Client: What is the target, and where does the binder sit on it?

Consultant: It is an EthD domain-containing protein from Alphaproteobacteria. The binder, a nanobody, is modelled against one helix and the neighbouring loop and strands. Every structure and effect on binding here comes from computation, not experiment.

Client: These are the sequences, numbered sequentially along each chain rather than by an antibody scheme.

Target: MPAAFFIVRATVTDPAKRAAFDAWYSREHVPDAVKSFGATRAWRYWSLTEPSLHHAMYQFPDQDALDRAMSGPHLDRLIADFNRDWPDETRTREMLVLAEEFVP

Starting binder: QVQLQESGGGLVQAGGSLRLSCKASGITLGKFLNTWYRQAPGKERELVALINIFGSTTTVDSVKGRFTISRDNVQNTVYLEMNNLKPEDTAVYYCNAAPYVDFKEYWGQGTQVTVSS

Predicted starting complex, target first:
């Protein structure tokens, strides 16, 4: 079964908030999300082309594991935690299934 | 125009009960994650309870067994039933409606709950 991924993109429009957002995400949010979802790996990125844009990506062993994580109670709580601490920052979410991994 | 309006707050003695309401216009609450938060003076805002688009609920440990969240889709209203109130429950209570996709969440203006000893 191919790996599956959950991506959250957040827009931190105010540059003065980005350092605190970065620290909060690293210290609190990613560890909680990885543990709560049962993700196998996670990555965080700041966009090079849109400085306000932050990505978090969570890997799952397959789509069934992703579906269970997204339909359980933890996504709701993690959204509510984000909204509590970052009420002005908008987000988009994406779910992906691995089509191909190319290793040169 | 989207509006969330909280009501049902007030002054109550410890051990008492209140029911908060959050009525929405401009959105259908059942299509959103609905959350109650609270904030006491000088304290950080905290999560209290949530109800998702499927009607499943979660309450935080500090209010578990005392507070119940529910939604009436016909009235487009989310409720917070608060029983056995304690002075530490004193706060402004806010309702929130959050989409799971690319939209900003909506907040109510808050309703004050004061629990006297």
């Amino acid at each position: 079964m191919p790996a599956a991924f959950f991506i959250v993109r957040a827009t931190v429009t105010d540059p003065a908030k980005r350092a605190a957002f970065d620290a909060w995400y690293s210290r609190e949010h990613v560890p909680d999300a990885v543990k709560s979802f049962g993700a196998t790996r996670a990555w965080r990125y700041w966009s090079l082309t849109e400085p306000s844009l932050h990505h978090a990506m969570y890997q799952f062993p397959d789509q069934d594991a992703l579906d269970r994580a997204m339909s359980g109670p933890h996504l709701d709580r993690l959204i509510a935690d984000f909204n509590r601490d970052w009420p002005d920052e908008t987000r988009t979410r994406e779910m992906l299934v691995l089509a191909e991994e190319f290793v040169p | 125009q989207v509006q969330l309006q909280e009501s049902g707050g007030g002054l109550v003695q410890a051990g008492g009960s209140l029911r908060l309401s959050c009525k929405a216009s401009g959105i259908t609450l059942g299509k959103f994650l609905n959350t109650w938060y609270r904030q006491a003076p000088g304290k950080e805002r905290e999560l209290v309870a949530l109800i998702n688009i499927f009607g499943s609920t979660t309450t935080v440990d500090s209010v578990k067994g005392r507070f119940t969240i529910s939604r009436d889709n016909v009235q487009n209203t989310v409720y917070l039933e608060m029983n056995n109130l304690k002075p530490e429950d004193t706060a402004v209570y806010y309702c929130n409606a959050a989409p799971y996709v690319d939209f900003k969440e909506y907040w109510g203006q808050g309703t004050q709950v004061t629990v006297s000893s």

How do they meet?

Consultant: The binder's Leu33, Leu50, Asn52 and Tyr100 gather around the target's Asp76 and Ile79. Its framework residues Tyr37, Arg45 and Leu47 cover Ala80 and Arg84 further along the helix, while its Glu105 and Trp107 reach the loop at Pro87. Each step edits the binder's baseline, the best design so far.

Client: Could L50E with N52H weaken the interaction?

Consultant: Yes, it likely does, and no reliable pose emerges. In the baseline, both CDR2 residues lie against the target's Asp76, and Asn52 hydrogen-bonds to it. Glutamate would bring like charges together, and histidine may not reproduce that bond.

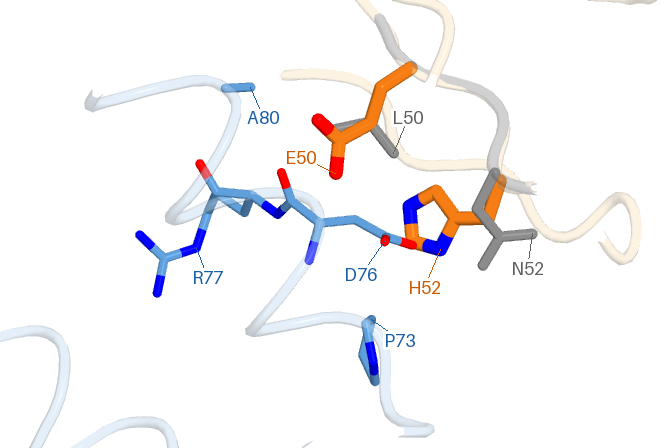
L50E and N52H overlaid on the earlier pose near the target's Asp76 and Arg77, with old side chains gray, new ones orange and target residues blue. These views use one predicted model apiece and draw its polar contacts as dashes; the text goes by what most predictions agree on, which may be fewer bonds.

Client: Does the T35R and D102E variant bind more tightly than the baseline?

Consultant: No, predicted binding is weaker, and the placement becomes uncertain. Thr35 in CDR1 only grazes the target's Ala80, as Asp102 in CDR3 does Arg91 and Thr92. A long, charged arginine may not fit beside the helix, though the glutamate could also contribute.

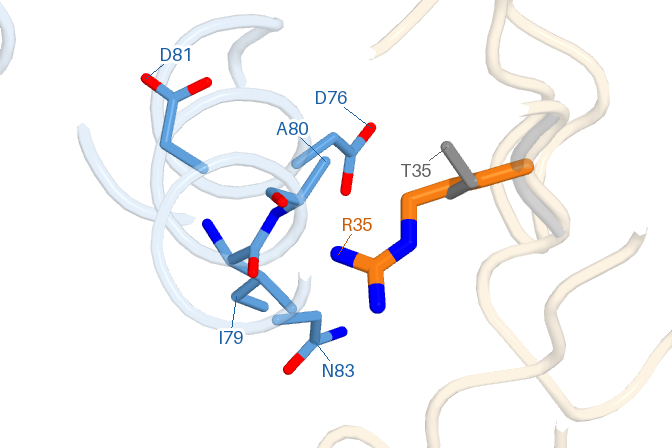
T35R overlaid on the earlier pose near the target's Ile79, Ala80 and Asn83.

Client: Would you expect I53D with E105A to destabilise the complex?

Consultant: No, it is likely stabilised greatly, and this pair becomes the baseline. Position 53 in CDR2 has no lasting target contact before or after. Glu105 in CDR3 lies against the target's Asn83 and Pro87 and forms a salt bridge with Arg91, whereas alanine just brushes Asn83. These contacts don't explain the gain, but they suggest the salt bridge is dispensable.

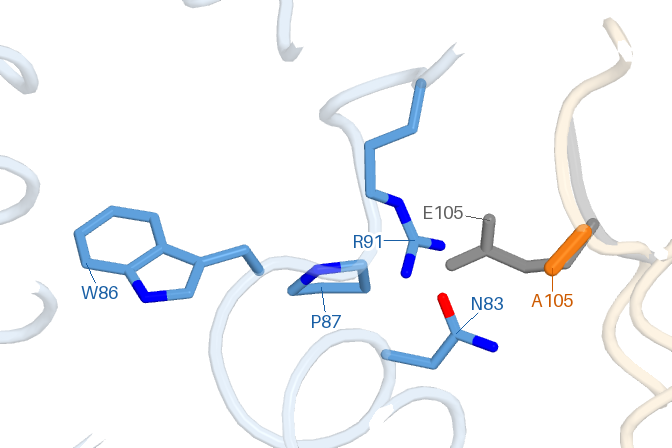
E105A beside the target's Asn83, Pro87 and Arg91.

Client: Could N96H with F103W weaken the interaction?

Consultant: Yes, the prediction is far weaker, with no dependable pose. These CDR3 residues make only glancing contact in the baseline, Asn96 with the target's Asn83 and Phe103 with Arg91. Both replacements are larger and might crowd the interface or reshape the loop.

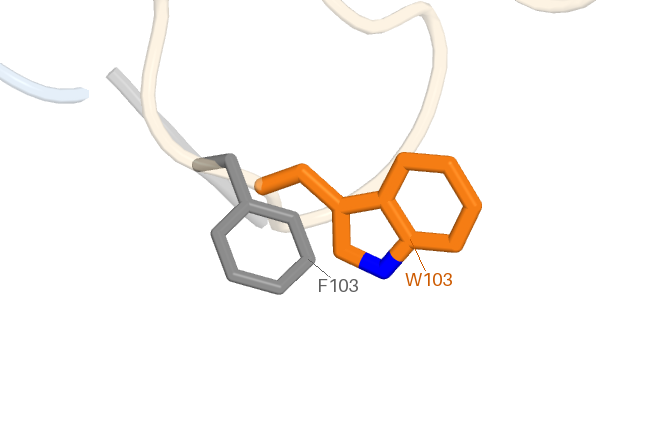
F103W, with no target residue close enough to be drawn.

Client: Does Y100P with D102A bind more tightly?

Consultant: No, binding is expected to be much weaker, and the model cannot settle on a pose. The binder's Tyr100 hydrogen-bonds to the target's Asp76, rests on Ile79 and bonds through its backbone to Arg93. Proline lacks the aromatic ring, the hydroxyl and the backbone NH. Alanine also trims away the side chain with which Asp102 meets the target's Thr92.

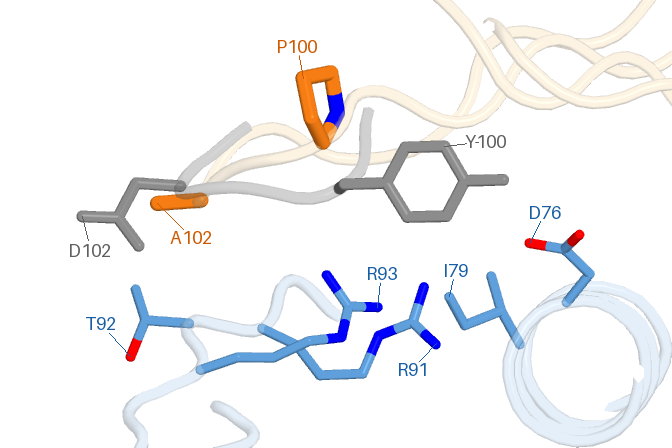
Y100P and D102A near the target's Asp76, Ile79, Thr92 and Arg93.

Client: Would you expect L50D with A98Q to destabilise the complex?

Consultant: Yes, likely severely, and no convincing pose remains. As with glutamate, an acid replaces the leucine lying against the target's Asp76, so repulsion is plausible. Glutamine also adds bulk in CDR3, where Ala98 skims the target's Ile79 and Asn83.

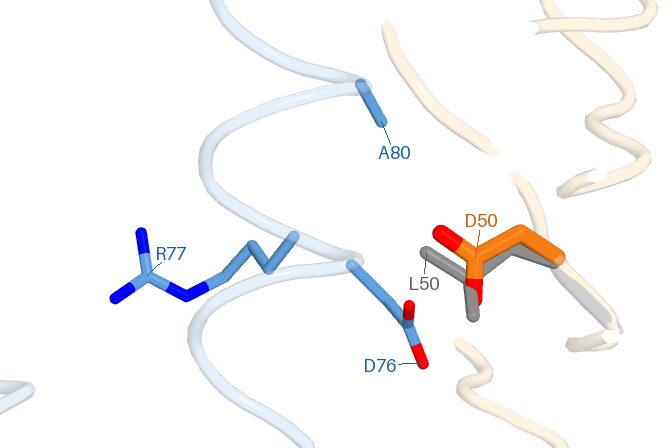
L50D overlaid on the earlier pose near the target's Asp76, Arg77 and Ala80.

Client: Could L33F with N52G weaken the interaction?

Consultant: Yes, probably by a lot, leaving the pose unresolved. Leu33 in CDR1 nestles against the target's Asp76 and Ile79, where a phenyl ring may fit poorly. Glycine removes the side chain through which the binder's Asn52 hydrogen-bonds to Asp76.

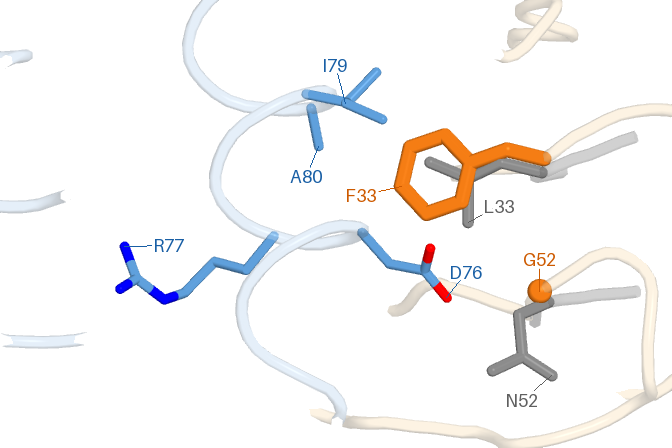
L33F and N52G near the target's Asp76 and Ile79.

Client: Does D53P with D102T bind more tightly?

Consultant: No, modelled binding is weaker. The binder's position 53 still has no persistent target contact, though proline could constrain CDR2. At 102, aspartate's packing against the target's Thr92 gives way to threonine's faint touch on Arg91, which may account for some of the loss.

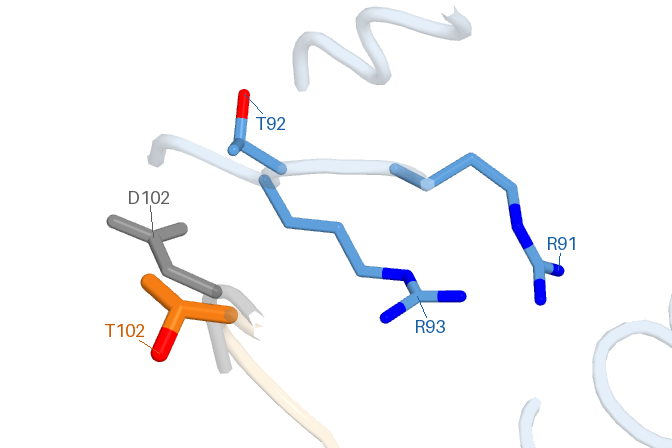
D102T beside the target's Arg91, Thr92 and Arg93.

Client: Would you expect L33V with F103Y to destabilise the complex?

Consultant: Yes, it is likely much less stable. The shorter valine keeps contact with the target's Asp76 but no longer reaches Ile79, giving up a hydrophobic partner. Tyrosine at 103 only grazes the target's Arg91, as phenylalanine does. The binder's Tyr100 picks up contact with the target's Leu75, apparently without compensating.

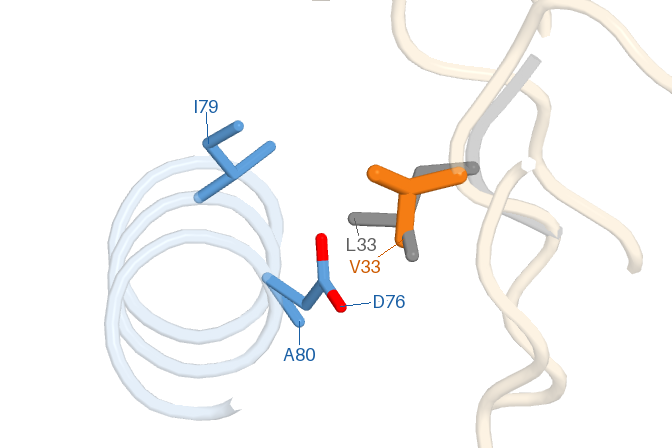
L33V beside the target's Asp76, Ile79 and Ala80.

Client: Could L33I with D102E weaken the interaction?

Consultant: Yes, the predicted loss is large. Isoleucine retains leucine's contacts with the target's Asp76 and Ile79, while glutamate at 102 leaves Thr92 and just brushes Arg91. Isoleucine's branching next to the backbone may matter, but these modest contact changes don't explain so large a drop.

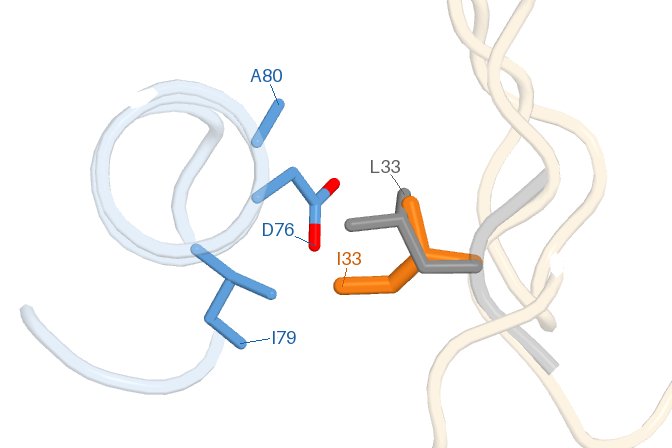
L33I beside the target's Asp76, Ile79 and Ala80.

Client: Does N52Y with A105N bind more tightly?

Consultant: No, it is predicted to bind far more weakly, without a trustworthy pose. Tyrosine is probably too long to reproduce Asn52's hydrogen bond to the target's Asp76. Asparagine also adds polar bulk where the binder's Ala105 skims the target's Asn83.

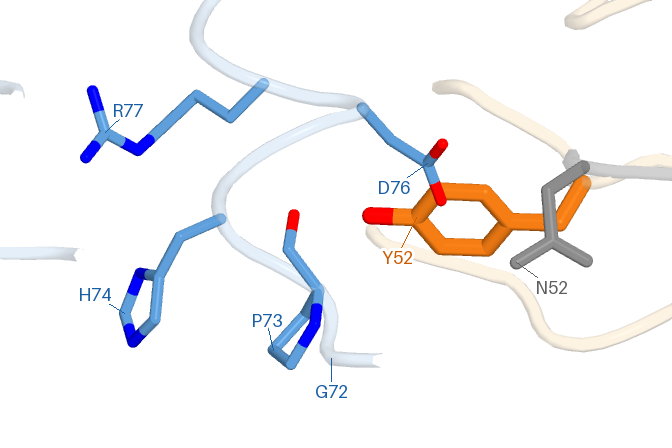
N52Y overlaid on the earlier pose near the target's Pro73, Asp76 and Arg77.

Client: Would you expect L33E with V101D to destabilise the complex?

Consultant: Yes, likely to a large degree, and the docking becomes uncertain. Glutamate would replace leucine's nonpolar packing with a negative charge beside the target's Asp76 and hydrophobic Ile79. Val101 in CDR3 lightly touches the target's Arg93, which could suit an acid, so I suspect position 33 more.

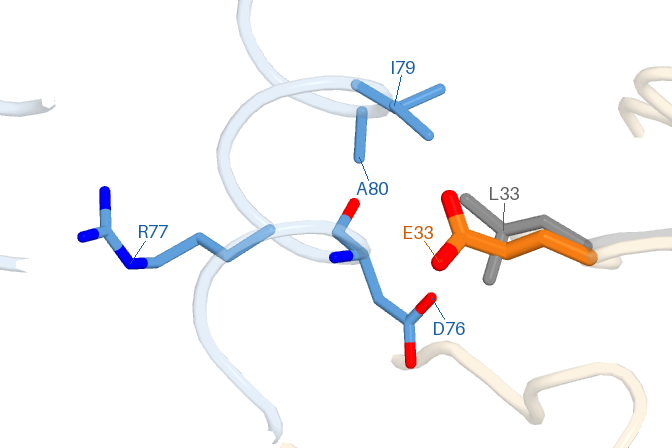
L33E overlaid on the earlier pose near the target's Asp76 and Ile79.

Client: Could L33K with N96Q weaken the interaction?

Consultant: Yes, it likely weakens it sharply, with no clear pose. Lysine might complement the target's Asp76, but it would also bring charge against Ile79. Glutamine lengthens the binder's Asn96 beside the target's Asn83. Neither charge has fared well at 33, suggesting that leucine's shape and nonpolar surface matter.

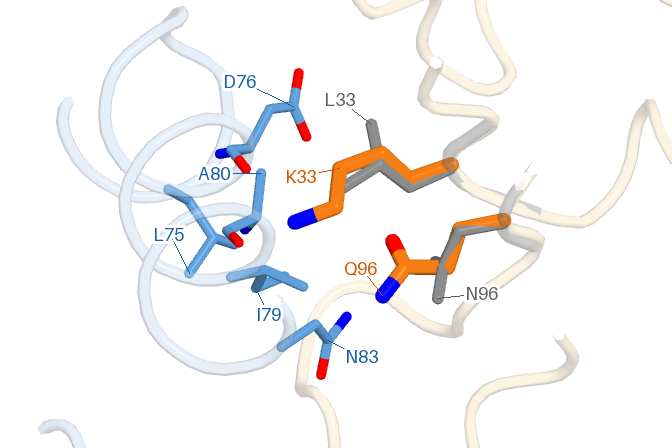
L33K and N96Q overlaid on the earlier pose near the target's Asp76, Ile79 and Asn83.

Client: Does L50Y with V101E bind more tightly?

Consultant: Yes, predicted binding is tighter, and both edits join the baseline. Where leucine meets only the target's Asp76, tyrosine spreads over Arg77 and Ala80 too, plausibly a benefit of its broad, uncharged ring. Glu101 lightly touches the target's Arg91 as well as Arg93, and their charges may favour it.

Elsewhere, the binder's Tyr37 gains contact with the target's Asn83, and its Asp102 and Trp107 hydrogen-bond to the backbones of Arg93 and Pro87, respectively. Its Tyr100 loses the backbone bond to Arg93. Neither edit can be credited alone.

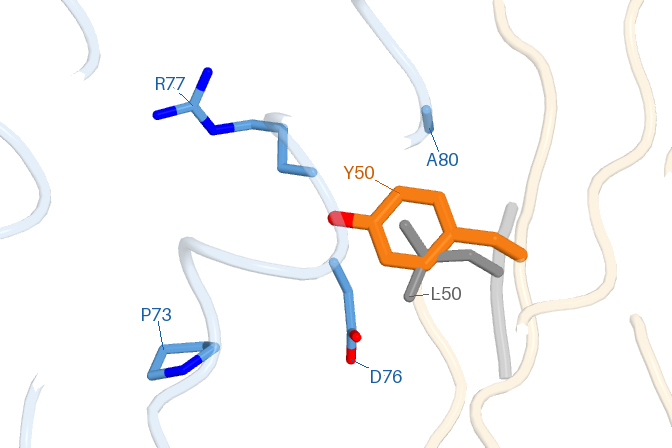
L50Y beside the target's Asp76, Arg77 and Ala80.

Client: Would you expect Y50L with D102T to destabilise the complex?

Consultant: Yes, it is likely destabilised. Leucine retreats to the target's Asp76 alone, and threonine keeps contact with Thr92 but drops Asp102's bond to the Arg93 backbone. The binder's Tyr100 regains its bond to Arg93, while the new Tyr37 and Trp107 contacts disappear. This supports tyrosine at 50, although the threonine clouds the comparison.

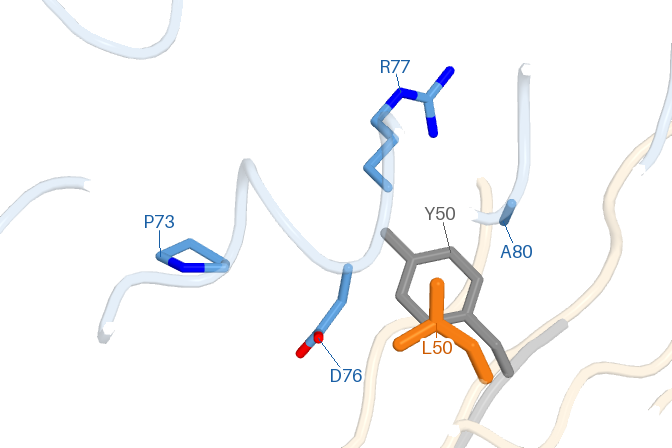
Y50L beside the target's Asp76, Arg77 and Ala80.

Client: Could Y100L with K104H weaken the interaction?

Consultant: Yes, it likely does. Leucine makes a backbone hydrogen bond to the target's Arg93 but loses tyrosine's bond to Asp76 and its packing on Asp76 and Ile79. That seems the likelier cause, since lysine and histidine at 104 in CDR3 both lie against the target's Thr90. The binder's Asn52 gains packing against Asp76, while its Trp107 loses the bond to Pro87.

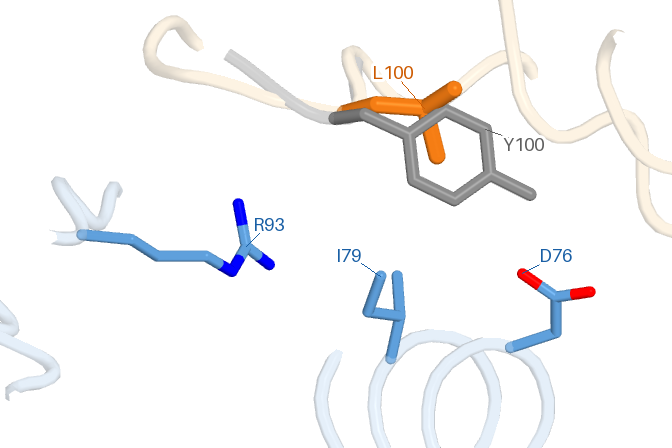
Y100L near the target's Asp76, Ile79 and Arg93.

Client: Does F32T with P99W bind more tightly?

Consultant: Yes, it is predicted to, and it becomes the baseline. Neither new residue holds a steady target contact: position 32 in CDR1 has none to begin with, and 99 in CDR3 loses proline's light touch on Arg93.

The effect looks indirect, perhaps through a rearranged CDR3. The binder's Phe103 now settles against the target's hydrophobic Phe6 and Val8, and Tyr100 recovers its backbone bond to Arg93. In exchange, Asp102 lets go of the target's Thr92 and Arg93, and Trp107 loses its bond to Pro87.

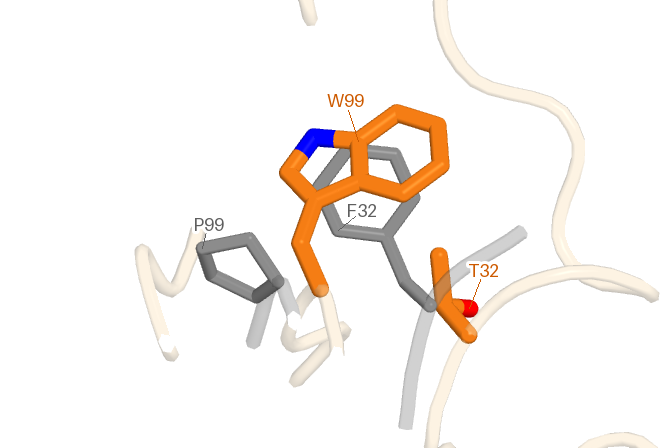
P99W and F32T, with no target residue close enough to be drawn.

Client: Would you expect Y50R with Y100K to destabilise the complex?

Consultant: Yes, the expected loss is large, and the binder shifts position. Arg50 merely grazes the target's Asp76, where tyrosine covers Asp76 and Arg77. Lys100 only brushes Arg93, surrendering tyrosine's hydrogen bonds and its packing on Asp76 and Ile79. Positive charge near Asp76 seems a poor substitute for the rings, perhaps partly because the target's arginines are close by.

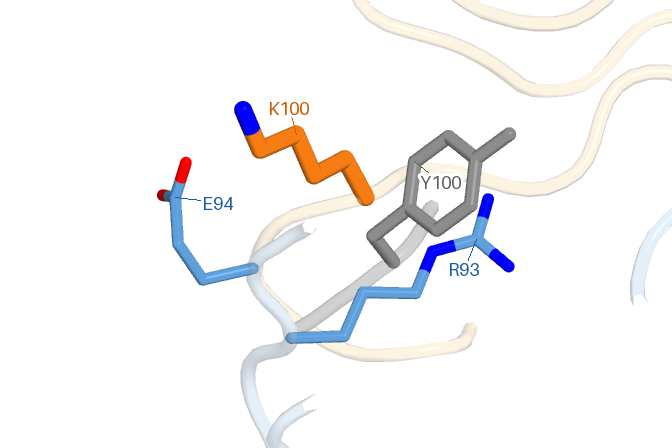
Y100K near the target's Arg93 and Glu94, with the old binder overlaid on the new pose.

Client: Could T35W with D102Y weaken the interaction?

Consultant: Yes, it likely weakens it greatly, and no credible pose results. The binder's Thr35 and Asp102 only skim the target's Ala80 and Arg91, respectively. Like arginine earlier, tryptophan may be too large at 35, so light contact need not mean spare room. Tyrosine at 102 could share the blame.

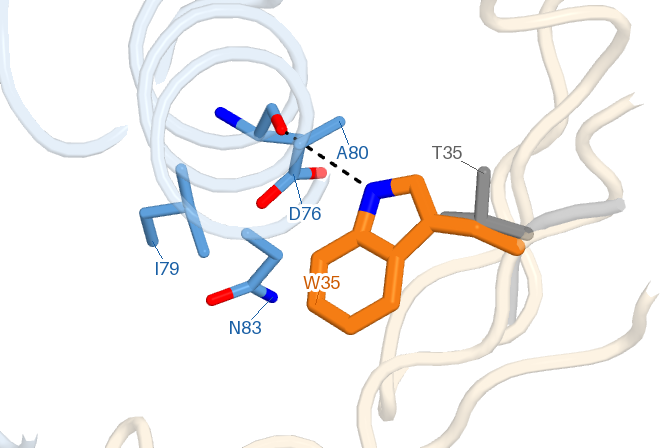
T35W near the target's Ile79, Ala80 and Asn83.

Client: Which design comes out best overall?

Consultant: The one carrying F32T, L50Y, I53D, P99W, V101E and E105A. It is predicted to bind far better than the start, with a confidently modelled interface.

Its sequence is: QVQLQESGGGLVQAGGSLRLSCKASGITLGKTLNTWYRQAPGKERELVAYINDFGSTTTVDSVKGRFTISRDNVQNTVYLEMNNLKPEDTAVYYCNAAWYEDFKAYWGQGTQVTVSS

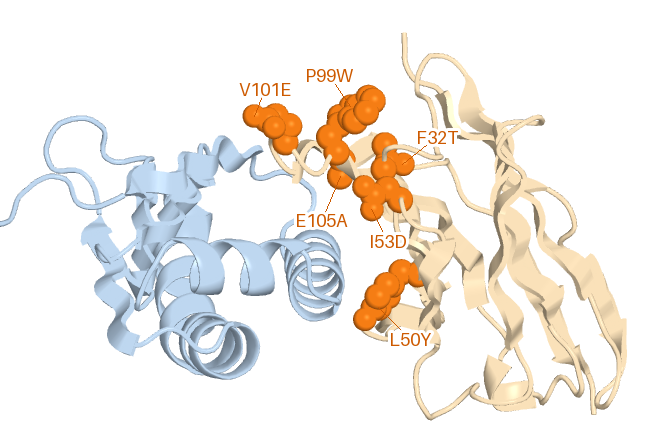
The whole final complex, with the target pale blue, the binder pale orange and the side chains that differ from the start as orange spheres.

Client: So what does this target want from a binder?

Consultant: The predictions favour uncharged side chains around the target's Asp76 and Ile79: leucine at binder position 33, tyrosine at 50 reaching Arg77, and Asn52 and Tyr100 hydrogen-bonding to Asp76. They also favour a CDR3 that lets Phe103 lie among the target's Phe6, Val8, Leu75, Ile79, Arg91 and Arg93. The binder's Tyr37, Arg45, Leu47 and Trp107 cover the target from Ala80 to Pro87, though no edit tests them.

The best design keeps a small residue at 105 and acids at 53, 101 and 102. The predictions disfavour charge at 33, 50 or 100, extra bulk at 35 or 96, and replacing Asn52 or even swapping Leu33 for a close relative. Because the edits come in pairs, each single-position preference remains an inference.